# Fitting an antibody Fv to the aromatic face of a cupin domain

A tryptophan on a beta strand sits at the heart of this site, touched by both chains of the starting antibody Fv. It belongs to the target, a cupin type-2 domain-containing protein. Every structure and every effect on binding described here is a computer prediction, not a measurement.

Target sequence: MRSDTVRVDQRAVAREWGARGFSCDLWVDPPGQVWEDYRHATDELVMPVEGGLELEFGGRCVRPEPGEEILIPAGVSHTVRNIGGTSVKWLYGYSR

Starting Fv: VH: EVQLVESGGGLVRPGRSLRLSCTVSGFTSSDYLMSWVRQAPGKGLEWISFIINFRGQITKEYAASVKGRFTISRDDSKNIAYLQMNSLKTEDTAVYYCTRRTNFFDEDDQFPFLDVWGQGTTVTVSS VL: DIQMTQSPSSLSASVGDRVTITCRTSQDIENFLAWYQQKPGKAPKLLIFDASKLETGVPSRFSGSGSGTVFTLTISSLQPEDFAAYYCQQLFDYRLTFGQGTRLEIK

Here is the predicted structure of the unmutated complex.
Amino acid sequence: MRSDTVRVDQRAVAREWGARGFSCDLWVDPPGQVWEDYRHATDELVMPVEGGLELEFGGRCVRPEPGEEILIPAGVSHTVRNIGGTSVKWLYGYSR
Amino acid sequence: EVQLVESGGGLVRPGRSLRLSCTVSGFTSSDYLMSWVRQAPGKGLEWISFIINFRGQITKEYAASVKGRFTISRDDSKNIAYLQMNSLKTEDTAVYYCTRRTNFFDEDDQFPFLDVWGQGTTVTVSS
Amino acid sequence: DIQMTQSPSSLSASVGDRVTITCRTSQDIENFLAWYQQKPGKAPKLLIFDASKLETGVPSRFSGSGSGTVFTLTISSLQPEDFAAYYCQQLFDYRLTFGQGTRLEIK
């Protein structure tokens, strides 16, 4: 392994989120992709798997490390950005 | 079985409109990215549009050659995807394929590709 | 848009020949590349995904390699049924562009 970065086991995350009542889906974005002003009726979990992701919501701007889970509360408008120079792989899920 | 069947092609004059349908069976179209690819006579493949439900919102994209003239849509209750083609030009003459893109997976298949194709429907735009 | 350039545009070869088709991209697309085969009058069929992985049911004489901006499709021992057009496609960004195609004719 070339770094101390935690490897994300996507299937394990999906099982953990499922046990908490959340879905889990994978997405991959090219450099510079921005998903502006999304809003959901339920809580959303987001976790980068690989690459640099930025989340902006609730007056905050955060850059989670791969494997770091972020909760976006229901009704909160949010923006997701690929801030890296490569593709970004990330998980998202919604409460049921 | 998984199947896509295109319909609605035909001969039309320039400037007119035509709507293509893609009837989906064997899977739920709203669970996948659905796409239209066309091929002009004797020419290569050209991707022209997709529609996907992404994080609870419908996202659509178009090739520059058709943006502003074509509209992709989906009727989830009927499991049908559509391509509304307005202001048709002679260069829109092609076989039109409906395709399904695979979803991302958490194993070695993390990148998508177009895994299911219909047989195509022919659109001819001429005077 | 990401430009995809295939070479050669056409070629003729004999049964048993080794054939290589190249796809060059206008920017780094990592390994987000697929190869398709299309026979006359038919829809394209997937051969290779992730630049190098064979789709189920594709003969092992087909192989893909490359990453970044240069990719190759190789047929190690050409068969008569391999007469077709071949296309590369990038799936790196959302504007899923194809190469212009390569026509392979069997002598």
């Amino acid at each position: 392994m070339r770094s101390d970065t935690v490897r994300v086991d996507q299937r394990a995350v999906a099982r953990e989120w499922g046990a908490r009542g959340f879905s889990c889906d994978l997405w991959v974005d090219p450099p510079g992709q921005v998903w502006e002003d999304y809003r959901h009726a339920t809580d959303e979990l987001v976790m980068p798997v690989e690459g640099g992701l930025e989340l902006e919501f609730g007056g905050r701007c955060v850059r989670p490390e791969p494997g770091e889970e972020i909760l976006i509360p229901a009704g909160v408008s949010h923006t997701v950005r690929n801030i890296g120079g490569t593709s970004v792989k990330w998980l998202y899920g919604y409460s049921r | 079985e998984v199947q896509l069947v295109e319909s609605g092609g035909g001969l039309v004059r320039p400037g007119r409109s035509l709507r293509l349908s893609c009837t989906v069976s064997g899977f739920t179209s709203s669970d996948y990215l659905m796409s239209w690819v066309r091929q002009a006579p004797g020419k290569g493949l050209e991707w022209i549009s997709f529609i996907i439900n992404f994080r609870g919102q419908i996202t659509k994209e178009y090739a520059a050659s058709v943006k502003g003239r074509f509209t992709i849509s989906r009727d989830d209750s009927k499991n049908i995807a559509y391509l509304q083609m307005n202001s048709l030009k002679t260069e829109d003459t092609a076989v039109y394929y409906c395709t399904r893109r695979t979803n991302f997976f958490d194993e070695d298949d993390q990148f998508p590709f177009l895994d299911v194709w219909g047989q195509g429907t022919t659109v001819t735009v001429s005077s | 848009d990401i430009q995809m350039t295939q070479s050669p545009s056409s070629l003729s070869a004999s049964v048993g020949d080794r054939v290589t088709i190249t796809c060059r991209t206008s920017q780094d697309i990592e390994n987000f590349l697929a190869w398709y085969q299309q026979k006359p009058g038919k829809a394209p069929k997937l051969l290779i995904f992730d630049a190098s992985k064979l789709e189920t049911g594709v003969p092992s004489r087909f192989s893909g390699s490359g990453s970044g901006t240069v990719f190759t499709l190789t047929i190690s021992s050409l068969q008569p049924e391999d007469f077709a057009a071949y296309y590369c496609q990038q799936l790196f960004d959302y504007r899923l562009t194809f190469g212009q195609g390569t026509r392979l004719e069997i002598k």

Numbering runs sequentially along each chain, with no antibody scheme. Binder residues carry VH or VL, and all others are the target's.

That tryptophan, W27, initially meets VH I52, VH F54, VH F104 and VL Y94. Nearby, VH R55 lies among target aromatics and forms a salt bridge with E44.

## CDR-H3 and CDR-L1

Step 1 combines VH D106S with VL E30S, and predicted binding is much weaker. Beforehand, VH D106 rests against Q10 on a target helix, while VL E30 hydrogen-bonds to the backbone and side chain of S87. The variant cannot be placed reliably on the target. Serine may lack the reach or charge these positions need, but neither substitution is tested alone. The starting design remains the running best.

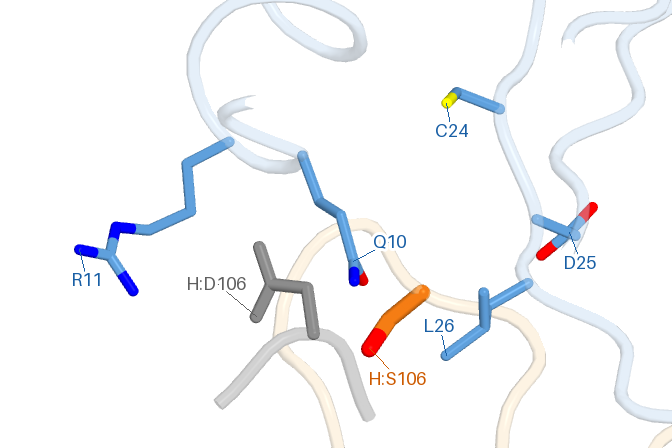
VH D106S laid onto the earlier pose, with the old side chain gray, the new one orange, and target Q10, R11 and C24 to L26 blue. The close-ups each come from a single predicted structure, whose polar contacts are dashed; the text follows the consensus of the predictions, so the two can differ.

With VH F104L and VL F32L in step 2, predicted binding is again much weaker. VH F104 spans the strand residues L26, W27 and V28, whereas leucine reaches only L26. VL F32 lies against V28 and S87, which its replacement merely grazes. The loss of broad ring surfaces probably loosens the fit, and VH D109 also ends up near the like-charged E50. Both substitutions are dropped.

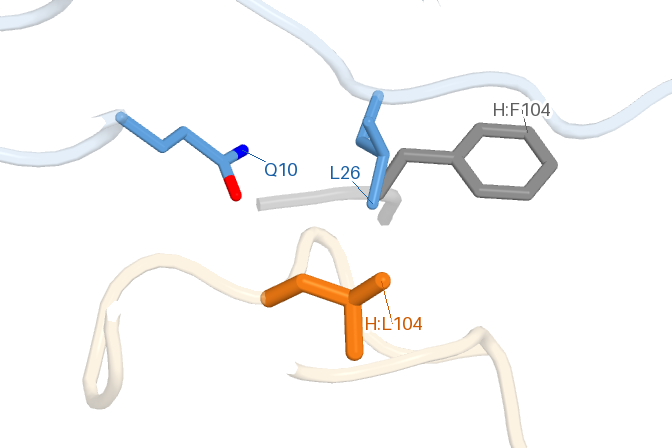
VH F104L near target Q10 and L26, with the old binder laid onto the new pose.

Step 3 tries VH N103T alone and gives weaker predicted binding. Neither asparagine nor threonine holds a steady target contact from this CDR-H3 position, so the contacts do not explain the result. Asparagine stays.

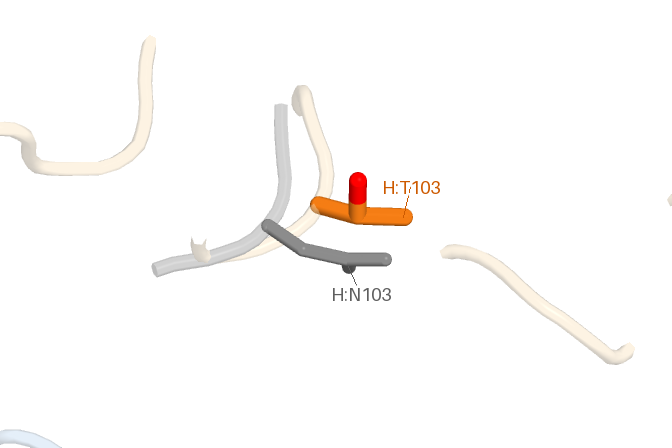
VH N103T, with no target residue close enough to draw.

## The heavy-chain loops and the aromatic patch

In step 4, VH F54Q and VH F104M make predicted binding much weaker. In CDR-H2, VH F54 nestles among W27, W35, W90 and Y92. Glutamine instead hydrogen-bonds to S23 and D25 and touches target Y94, while the methionine lies toward Q10, A14 and L91. The pose shifts, and VH R55 loses its links to E44 and H78. Removing both rings plausibly unseats the binder, and the pair is discarded.

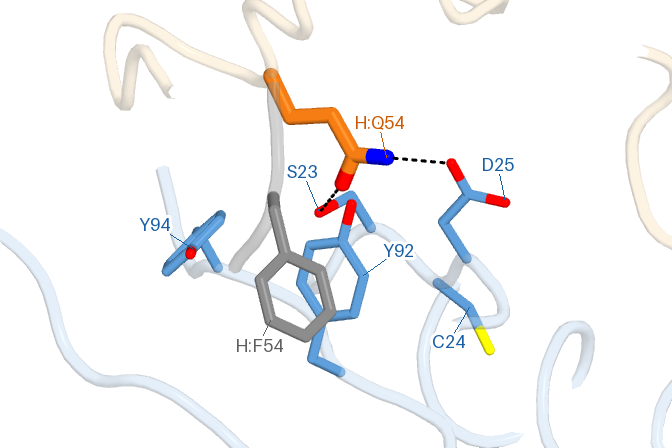
VH F54Q near target S23, D25, Y92 and Y94, with the old binder laid onto the new pose.

Step 5 introduces VH D115L, and predicted binding is stronger. This position at the base of CDR-H3 has no steady target contact before or after, yet the pose moves. New hydrogen bonds join VH D31 to target Y92, the VH F54 backbone to Y38, and VH Q57 to the E36 backbone, while VH R55 and VH F104 give up some packing. The benefit looks indirect, perhaps through how the loop sits without the charge. This variant becomes the running best.

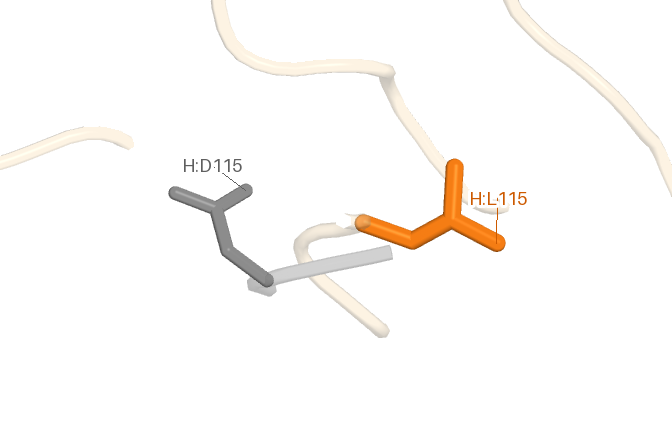
VH D115L, with the old binder laid onto the new pose and no target residue near enough to draw.

VH S29D, VH F54K and VH F105T arrive together in step 6, leaving predicted binding much weaker. The aspartate loses serine's faint contact with D25, and threonine keeps Q10 but gives up L91. Lysine still lies along W27, W35 and W90, trading target Y92 for Y38. A flexible, charged chain may fill this aromatic patch less well than a ring, though any of the substitutions could contribute. None is kept.

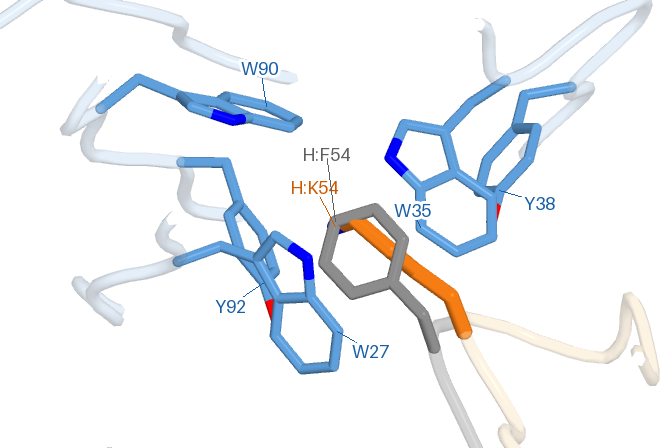
VH F54K among target W27, W35, Y38, W90 and Y92.

Step 7 pairs VH R101L with VH F111Y, and predicted binding comes out much weaker. Leucine cannot reproduce the arginine's hydrogen bond to the V28 backbone. Tyrosine keeps the phenylalanine's contact with L26 and adds Q10. The missing bond or an awkwardly placed hydroxyl could be responsible, and the running best stands.

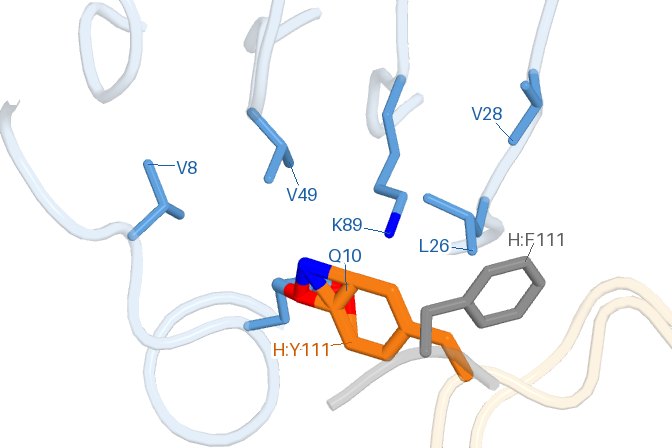
VH F111Y with target residues including Q10, L26, V28 and K89.

## The CDR1 loops and the strand around D25

For VL F32L alone, in step 8, predicted binding is about the same. The ring's packing against S87 and K89 dwindles to a light touch, and VL Y94 loses its hydrogen bond to W27. This tolerance suggests that VH F104L was the costlier part of step 2, although the pose has since changed. Phenylalanine is retained.

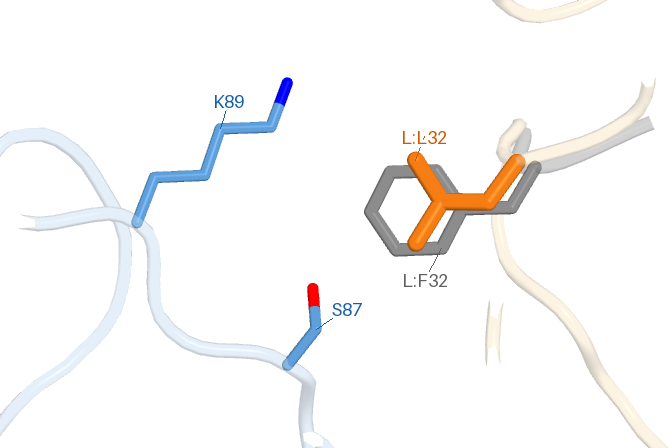
VL F32L beside target S87 and K89.

Step 9 brings VH S30D and VH P112S, with stronger predicted binding. VH position 30 makes no steady contact in either form, and the new serine only brushes L26, where proline had no lasting contact. Elsewhere, VH N103 gains hydrogen bonds to D25 and the L26 backbone, and VH Q57 meets W35, although some other CDR-H2 contacts go. Removing proline may let CDR-H3 settle along the strand, but its share cannot be separated from the aspartate's. Both are carried forward.

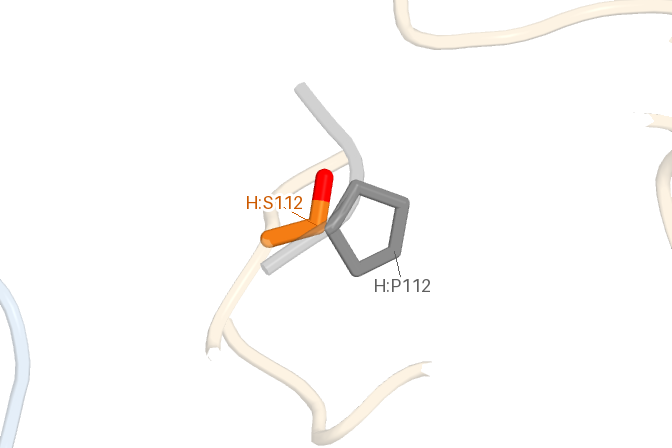
VH P112S, with no target residue within drawing range.

After VH S29D and VH R101N in step 10, predicted binding is weaker. Where serine skims D25, aspartate puts one negative charge beside another, which probably causes repulsion. The shorter asparagine keeps arginine's slight contact with W27 but not V28, and VH D31 loses its hydrogen bond to target Y92. Neither substitution is adopted.

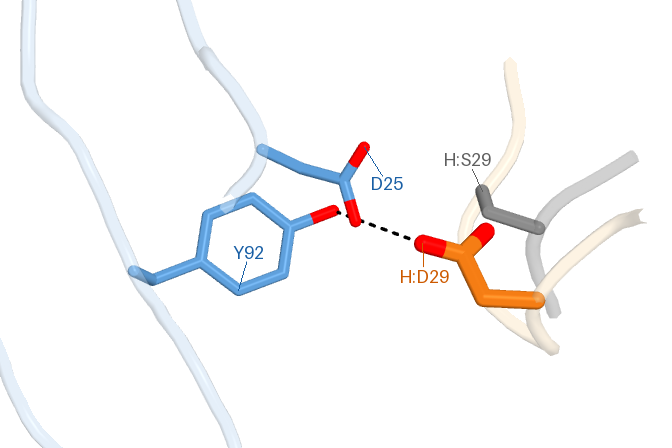
VH S29D next to target D25 and Y92.

Step 11 repeats VL F32L on the updated running best, and predicted binding is essentially unchanged. Leucine loses V28 and hardly reaches S87 and K89, while VH R101 regains its bond to the V28 backbone, possibly compensating. The ring again appears dispensable, but it stays.

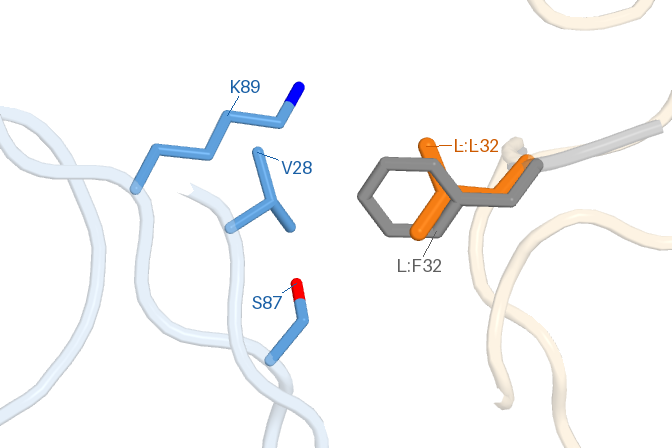
VL F32L with target V28, S87 and K89.

## The CDR3 loops, the proline pair and the helix

Step 12 combines VH N103D and VL Y94M, making predicted binding much weaker. VH N103 donates a hydrogen bond to D25, which a charged aspartate cannot do, and its bond to the L26 backbone goes too. VL Y94 bonds to D29 and the V28 backbone while lying against P30, Q33 and W35; methionine keeps only W35. Either loss could matter, and both substitutions are set aside.

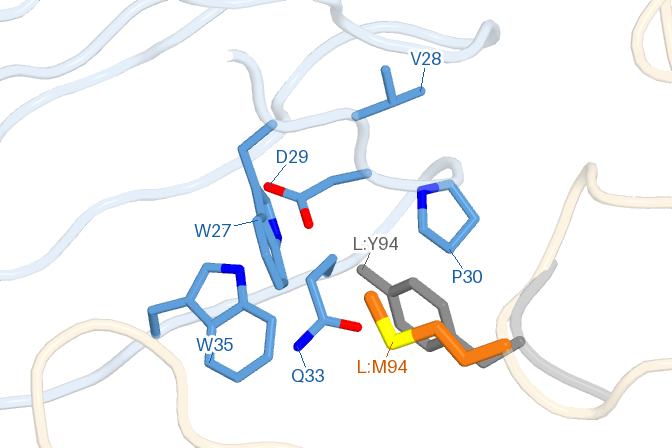
VL Y94M with target W27 to P30, Q33 and W35.

VL F92Y, in step 13, leaves predicted binding about level. Either ring rests on P31, so the hydroxyl seems to add little. The running best is unchanged.

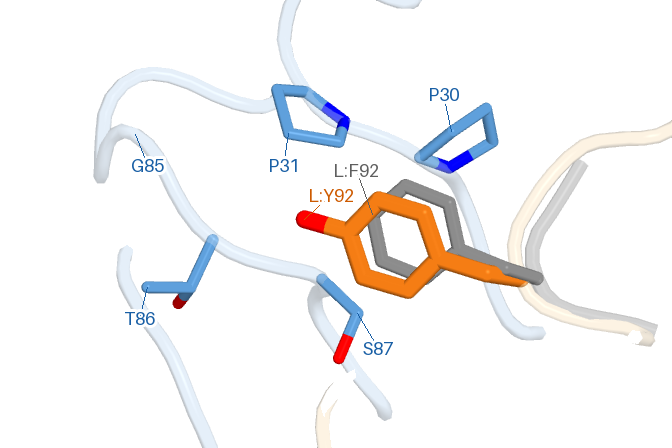
VL F92Y near target P30, P31 and G85 to S87.

In step 14, VH D109G, VH Q110L and VL F92I yield much weaker predicted binding. VH D109 holds R11 through a salt bridge, packing and a backbone-to-backbone hydrogen bond, and VH Q110 hydrogen-bonds to Q10. Glycine and leucine leave only glancing contacts there, while isoleucine loses P31 and just grazes P30. Stripping polar partners from the helix is a plausible cost, though the lost ring may also count. All three are dropped.

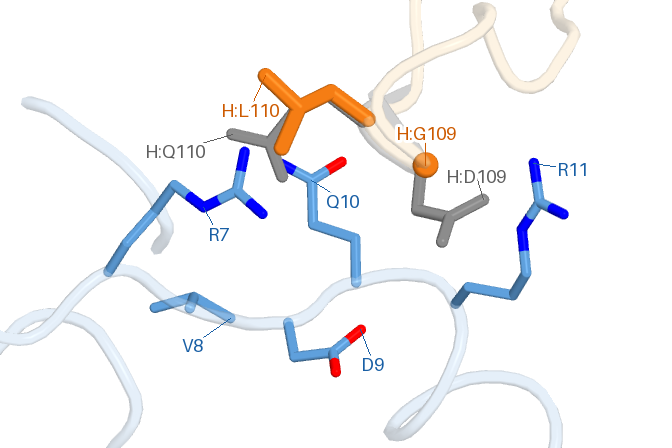
VH Q110L and VH D109G beside target R7 to R11.

Step 15 makes VH N53I, VH N103T and VL F92Y, and predicted binding is stronger. Isoleucine lightly touches W27, where asparagine had no steady contact, and nearby VH R55 gains packing against W35 and V80. Threonine keeps the bond to D25 but not the one to the L26 backbone, and tyrosine stays on P31. Earlier single substitutions make VH N53I a tempting explanation, but it is never isolated, and VH position 103 has different contacts than in step 3. All three are kept.

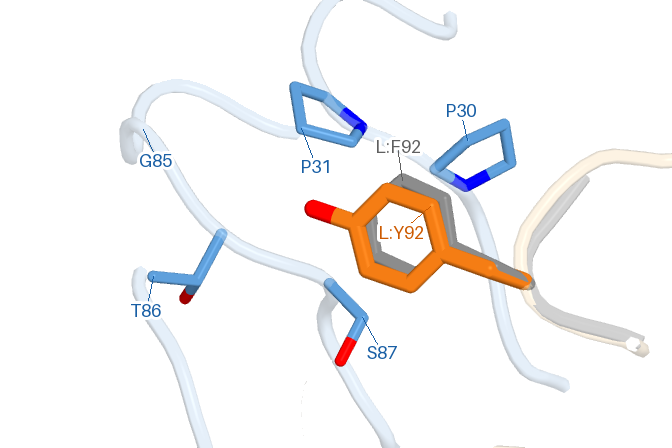
VL F92Y alongside target P30, P31, G85, T86 and S87.

## The whole interface

The step 15 design is the overall best, with much stronger predicted binding than the start and a confidently modelled interface. It carries S30D, N53I, N103T, P112S and D115L in VH, plus F92Y in VL.

Final Fv: VH: EVQLVESGGGLVRPGRSLRLSCTVSGFTSDDYLMSWVRQAPGKGLEWISFIIIFRGQITKEYAASVKGRFTISRDDSKNIAYLQMNSLKTEDTAVYYCTRRTTFFDEDDQFSFLLVWGQGTTVTVSS VL: DIQMTQSPSSLSASVGDRVTITCRTSQDIENFLAWYQQKPGKAPKLLIFDASKLETGVPSRFSGSGSGTVFTLTISSLQPEDFAAYYCQQLYDYRLTFGQGTRLEIK

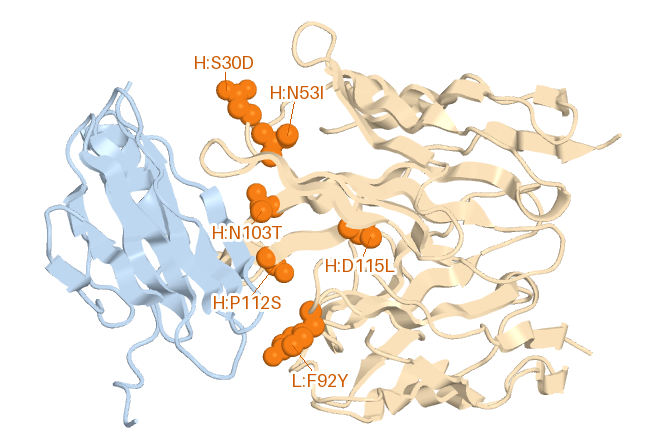
The final complex, with the target pale blue, the binder pale orange and side chains that differ from the start as orange spheres.

The predictions favor an aromatic core surrounded by matched polar groups. That means a ring at VH 54 among W27, W35, W90 and Y92, arginine at VH 55 for E44, and tyrosine at VL 94 for W27 and D29. Along the strand, they favor arginine at VH 101, a neutral hydrogen-bond donor at VH 103 and phenylalanine at VH 111. The helix is served by VH F105, VH D109 and VH Q110, and S87 by VL E30. Most of these preferences are inferred from contacts and grouped substitutions.

VL 32 tolerates leucine, and VL 92 takes phenylalanine or tyrosine. The predictions argue against acids beside D25, removing polar partners of Q10 and R11, or replacing the core aromatics. Each predicted gain includes a substitution at a position with no steady target contact, so the residues that support the binding loops are worth exploring while the core is left intact.